# Shaping a nanobody against a VOC domain-containing protein

A tryptophan on a loop of the target, a VOC domain-containing protein from Alphaproteobacteria, offered a broad aromatic face to the starting binder, a 112-residue nanobody. Around it lay hydrophobic and charged side chains from loops, strands and helices. Structures and binding effects alike came from a model, and nothing was measured.

Target sequence: MICGFDHVVIAVFDLDDGIRVWRDGLGLHLSHRASHPEAHLEIAFFRLKEGGFIELVAPTSDNSPIYKFLQEKGEGIRILCLHVDDLEEAIRDFTLKGLALDGVGTPWVFVRPEAASGVFLQLWPRNRPHRWRDGNIQQLESGV

Starting nanobody: EVQLVESGGGLVQAGGSLRLSCVASGITLNSPSVAWYRQPPGNERDWVATIYYYEKESADSVKGRFTVSRDNAKNTLYLQMNSLEPEDTATYYCWDLDYDIWGQGTLVTVSS

Co-folded model of the target and the binder:
Amino acid sequence: MICGFDHVVIAVFDLDDGIRVWRDGLGLHLSHRASHPEAHLEIAFFRLKEGGFIELVAPTSDNSPIYKFLQEKGEGIRILCLHVDDLEEAIRDFTLKGLALDGVGTPWVFVRPEAASGVFLQLWPRNRPHRWRDGNIQQLESGV
Amino acid sequence: EVQLVESGGGLVQAGGSLRLSCVASGITLNSPSVAWYRQPPGNERDWVATIYYYEKESADSVKGRFTVSRDNAKNTLYLQMNSLEPEDTATYYCWDLDYDIWGQGTLVTVSS
């Protein structure tokens, strides 16, 4: 079932301003940043010492997958991702309870906001690595 | 009116290629997660491929043969299908996370 914290995705208007807030203001260590022009995004990761991470996501155009959220809601948490011990068991249990799920059978499974107090709640198997955790992504800074 | 409309299906011989399109109207197709699913005749809907933010992934059965892409200027999601097999015969649907909506589907038939 739900057993821990994996990460949050925070939508910000401008990535440099977001990094200023989270690194310089709040004192988190910037693990790395990347630009994804084809996805109209730039991102920054802040790995937490006790586990989990913060992901900042900023649009690079009004075609960005975060643009609509920013226009309607402003800056804030876009997605909360929690660990599950067993993804298939969690899907089965939540389905039996009538909770609205999306993405079943894909890597990216969600409890919809109407079933999660207005939050897109992503479910991530505890032992599944993220792409950047498994060493396939070149590290730009220490501490990943 | 919010719609997703799939097109590009048809009859193709095994080994051939098709490119499916999904055009959105009434919304911008820029949700964090957009995907292709398919429903083979007499079966449940199966996942095909997803774009989640800057990441892409495909089902194992189509990996290396199918490529999902997005053209934001045209408000369109694409599925490039190469090396088609008879088992790929299905109605193909696109899906958008934020609106939780599906298109009406486009039929792909792969003959041996």

Residues are numbered sequentially along each chain, without an antibody numbering scheme. Each round changed the reference, the best design up to that point. Changed residues belong to the binder and their contact partners to the target.

## Round 1: K56D/D98P

K56 in CDR2 only grazed target W108, while D98 in CDR3 formed a salt bridge with R78 and a backbone hydrogen bond to R112. The predicted effect was strongly negative. No reliable pose emerged, perhaps because proline removes the charge and constrains the loop.

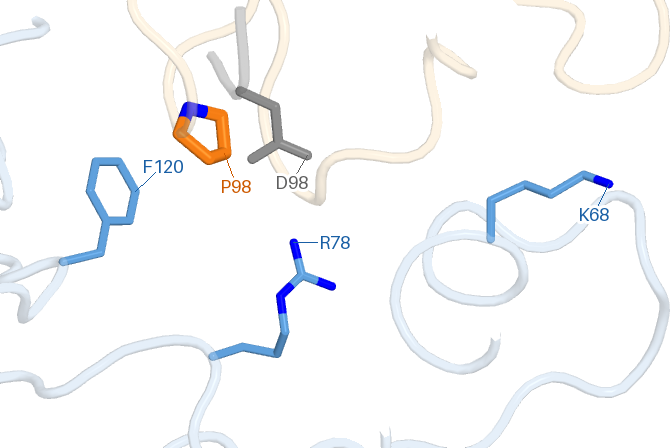
D98P near target K68, R78 and F120, with old side chains gray, new ones orange and target residues blue. Dashes in these pictures mark polar contacts in a single prediction; the description keeps to bonds found in a majority of the models.

## Round 2: Y53N/D98Q

Y53 in CDR2 lay against target L41, P65, I66 and I79, and D98 paired with R78. The changes were predicted to destabilize the complex greatly. N53 hydrogen-bonded to target E55 and Q98 touched F120, apparently poor substitutes for hydrophobic packing and a salt bridge.

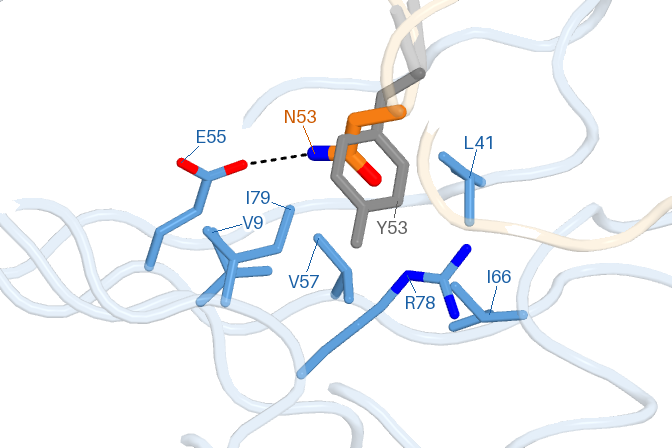
Y53N near target L41, E55, I66 and I79.

## Round 3: S33L/Y53F

S33 in CDR1 had no steady partner, while Y53 occupied the hydrophobic patch around target L41. The predicted effect was positive, and this design became the reference. L33 reached W108 and F110, and F53 kept all the tyrosine's contacts. Added nonpolar burial probably helped, though neither change was tested alone.

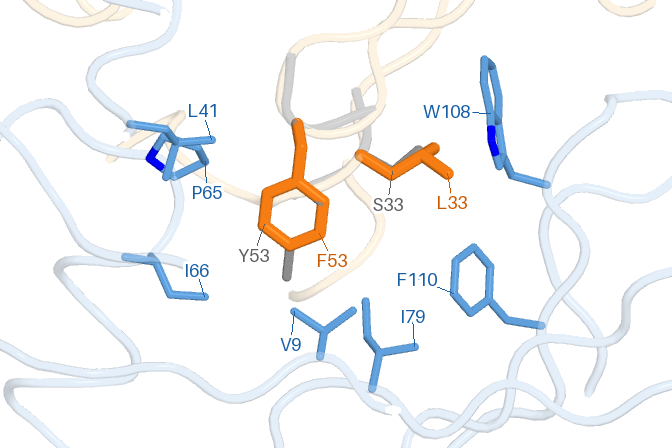
S33L/Y53F near target L41, I66, W108 and F110.

## Round 4: S31A/F53L

S31 in CDR1 brushed target P65, and F53 contacted L41, P65, I66 and I79. The pair was predicted to destabilize the complex. A31 still only brushed P65, but L53 retained just L41, suggesting that the patch was left underfilled in this design.

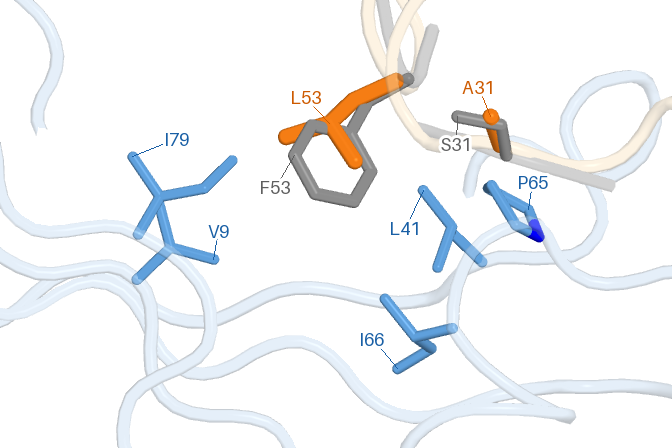
S31A/F53L near target L41, P65, I66 and I79.

## Round 5: F53Y/D100Q

F53 sat in the same patch. D100 in CDR3 formed a salt bridge with target R112, close to the like-charged D102. Here the predicted effect was negative. Q100 exchanged the bridge for a hydrogen bond to D102, Y53 missed I79, and binder L33 lost F110. Any of these losses may have mattered.

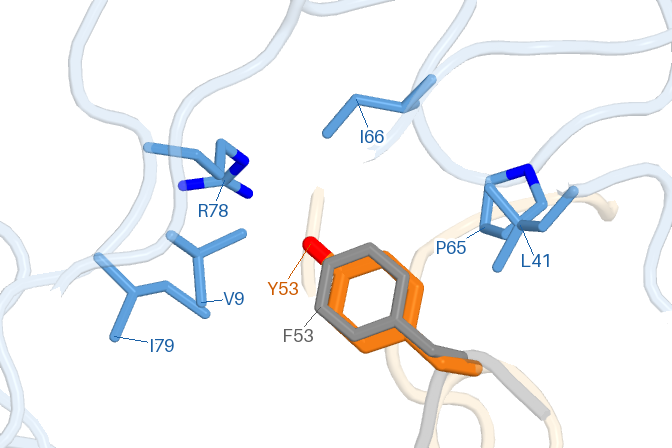
F53Y near target L41, P65, I66 and I79.

## Round 6: Y52H/F53Y

Y52 in CDR2 rested on target I79, W108 and F110 and hydrogen-bonded to Q122, while F53 lay beside L41. A large destabilization was predicted. Y53 kept the phenylalanine's contacts, but H52 lost I79 and Q122 while gaining a hydrogen bond to W108. The shorter ring probably could not span the site.

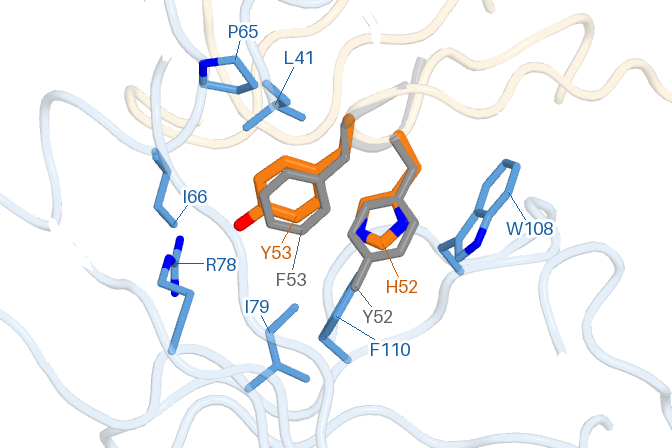
Y52H/F53Y near target L41, I79, W108 and F110.

## Round 7: P32S/Y52I

P32 in CDR1 leaned on target R78, and Y52 reached from W108 to Q122. The predicted effect was strongly negative. Without a dependable pose, loss of the tyrosine and a looser CDR1 remained possible explanations only.

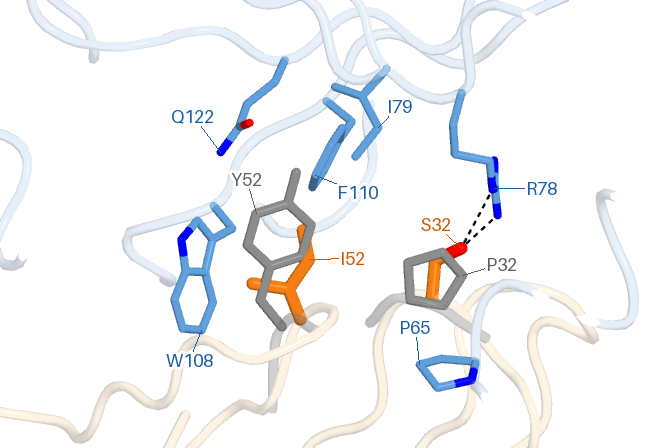
P32S/Y52I near target R78, I79, W108 and Q122.

## Round 8: E55N/D98F

Binder E55 in CDR2 touched target W108 and formed a salt bridge with R131, while D98 paired with R78. Replacing both was predicted to destabilize the complex severely. The binder could not be placed with confidence, plausibly because two arginines had lost their counter-charges.

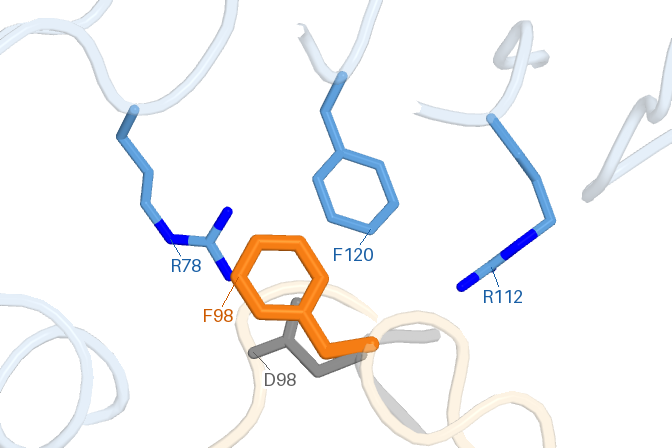
D98F, laid onto the reference pose, near target R78, R112 and F120.

## Round 9: Y52H/D100N

Y52 joined the target's aromatic residues to I79 and Q122, and D100 paired with R112. The predicted effect was negative. H52 contacted only W108, and N100 touched R112 without a salt bridge. Histidine's repeated loss of I79 and Q122 again suggested insufficient reach.

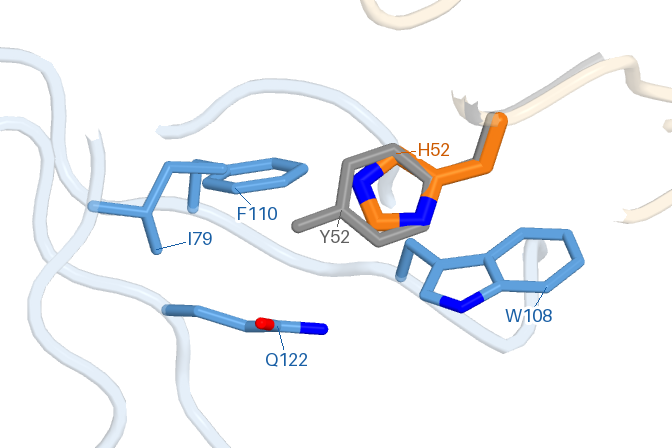
Y52H near target I79, W108, F110 and Q122.

## Round 10: Y52S/D100S

Serine replaced both Y52, with its contacts around target W108, and D100, the partner of R112. This was predicted to destabilize the complex greatly. S52 kept only W108, S100 hydrogen-bonded to D102, and binder E55 lost its bridge to R131. Serine likely left the tyrosine's space largely empty.

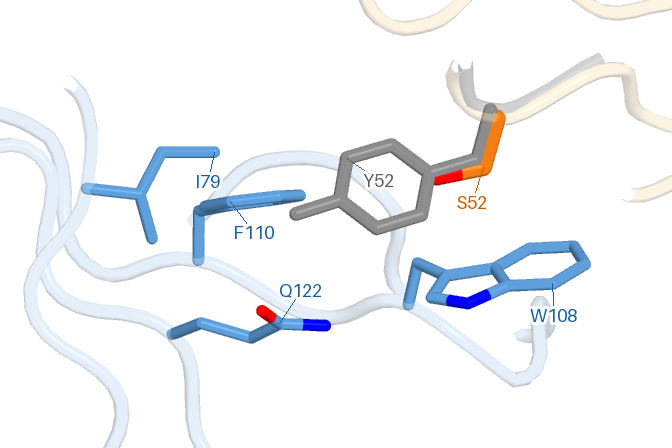
Y52S near target I79, W108, F110 and Q122.

## Round 11: Y52F/Y54G

Y52 hydrogen-bonded to target Q122. Y54, also in CDR2, lay against H36 and I43 and hydrogen-bonded to target E55. The predicted effect was strongly negative. No trustworthy pose was found, so the missing hydroxyl at 52 could not be weighed against the missing side chain at 54.

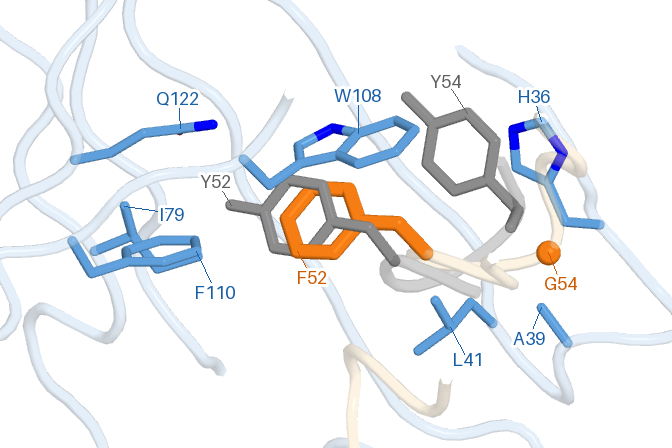
Y52F/Y54G near target H36, W108, F110 and Q122.

## Round 12: N30W/D100R

N30 in CDR1 touched target S64 and P65 and hydrogen-bonded to the S64 backbone, while D100 sat between R112 and D102. The changes were predicted to stabilize the complex and were carried forward. W30 scarcely met P65. R100 formed a salt bridge with E114 and stayed against R112 despite their like charge. Easing repulsion with D102 while reaching E114 may explain the gain, although W30 could have contributed.

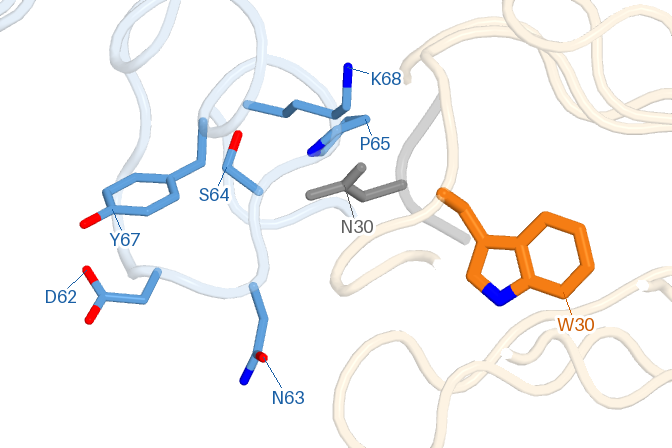
N30W near target N63, S64, P65 and Y67.

## Round 13: Y54D/R100K

Y54 contacted target H36, I43 and E55, and R100 paired with E114. The predicted effect was negative. D54 hydrogen-bonded to H36 and bridged to R131, and K100 bridged to D102. These polar contacts seemingly failed to repay the loss of I43, target E55 and E114.

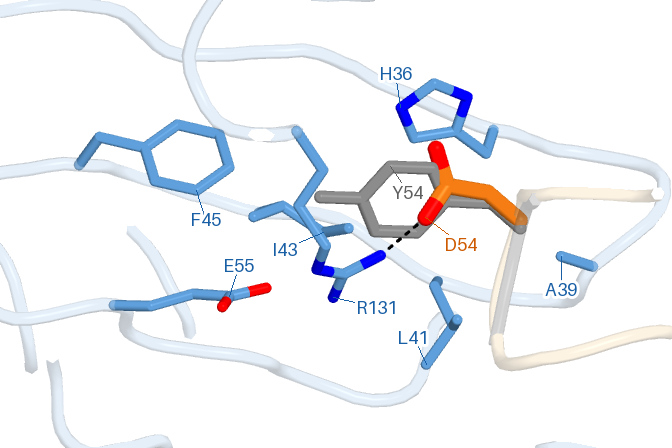
Y54D near target H36, I43, E55 and R131.

## Round 14: P32F/F53L

P32 touched only target R78, while F53 contacted V9, L41, I66 and I79. This pair was predicted to stabilize the complex and gave the new reference. F32 spread across R78, I79, F110 and F120, L53 kept only L41, and binder R100 switched from E114 to D102. Since F53L had accompanied a negative prediction in round 4, the new ring probably compensated, partly by taking over I79.

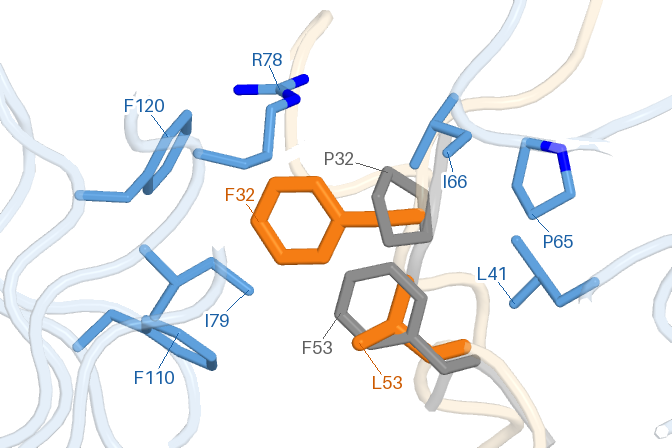
P32F/F53L near target L41, R78, I79, F110 and F120.

## Round 15: F32W/Y54M

F32 covered target R78, I79, F110 and F120, and Y54 met H36, I43 and target E55. The predicted effect was strongly negative. W32 traded both phenylalanines for V9, V57 and I66, M54 kept only H36, and binder Y52 lost Q122. The bulkier ring may have displaced its neighbors, while methionine lacked the hydroxyl for target E55.

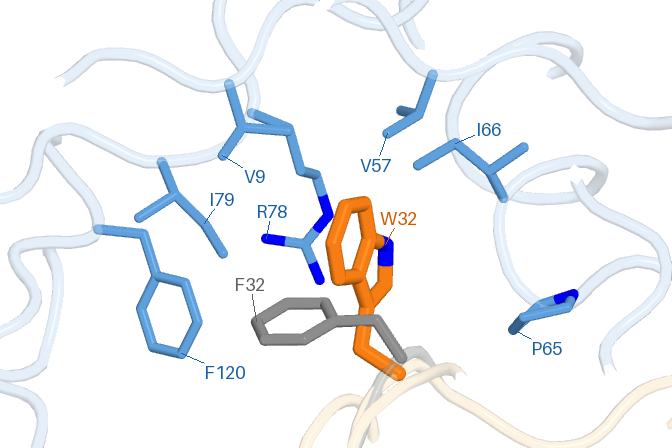
F32W near target V9, V57, I66, R78 and I79.

## Round 16: L33I/L97R

L33 touched target F110. L97 in CDR3 lay against D102, F110 and F120, with a backbone hydrogen bond to R112. Destabilization was predicted. I33 added F120 and R97 bridged to D102, but positions 97 and 32 both lost F110, and binder R100 returned to E114. A charged side chain probably suited this aromatic surface less well than leucine.

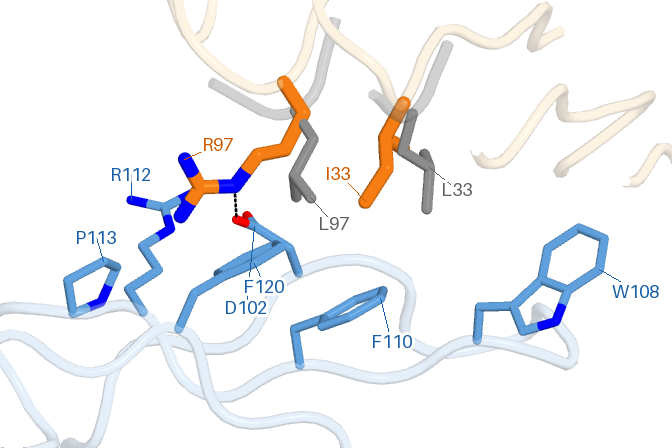
L33I/L97R near target D102, F110, R112 and F120.

## Round 17: Y52E/Y54W

Y52 contacted target I79, W108, F110 and Q122, and Y54 contacted H36, I43 and target E55. The predicted effect was strongly negative. E52 kept W108 but turned to W132 and R133, while W54 extended to S35, W132, I137 and L140. This suggested a shifted pose that sacrificed both tyrosines' hydrogen bonds.

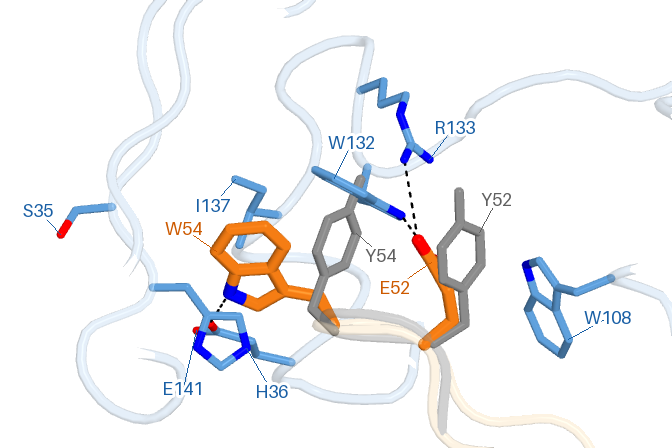
Y52E/Y54W, with the old binder laid onto the new pose, near target H36, W108, W132 and R133.

## What the target wants from a binder

The best design came from round 14 and carried N30W/P32F/S33L/Y53L/D100R. It was predicted to form a far more stable complex than the starting nanobody, with a confidently modelled interface.

Final nanobody: EVQLVESGGGLVQAGGSLRLSCVASGITLWSFLVAWYRQPPGNERDWVATIYLYEKESADSVKGRFTVSRDNAKNTLYLQMNSLEPEDTATYYCWDLDYRIWGQGTLVTVSS

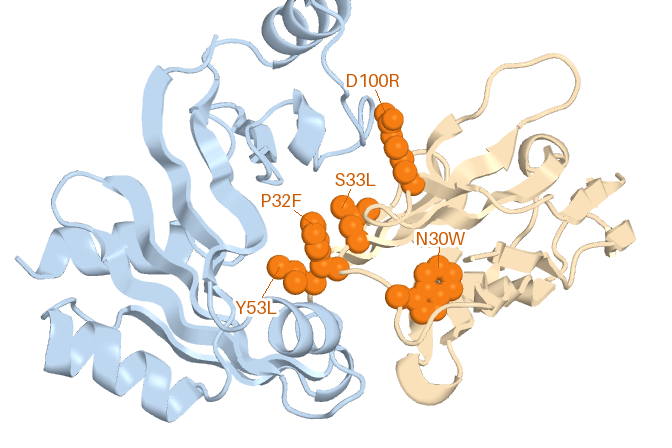
The final complex, with the target pale blue, the binder pale orange and side chains that differ from the start as orange spheres.

The predictions favored nonpolar cover for target I79, F110 and F120, supplied jointly by binder F32, L33 and L97. Position 53 suited a hydrophobic residue facing target L41, with leucine favored only alongside F32. They also favored tyrosines at 52 and 54, whose rings packed around target W108 and H36 while hydrogen-bonding to target Q122 and E55. In CDR3, they favored aspartate at 98 opposite target R78, and arginine at 100 within reach of target D102 or E114. Contacts did not explain any role for binder W30.

Changes were always paired, so these preferences remained inferences. The predictions argued against replacing either tyrosine, removing the acid at 98, enlarging 32 to tryptophan, or putting polar side chains at 53 or 97 in place of hydrophobic packing.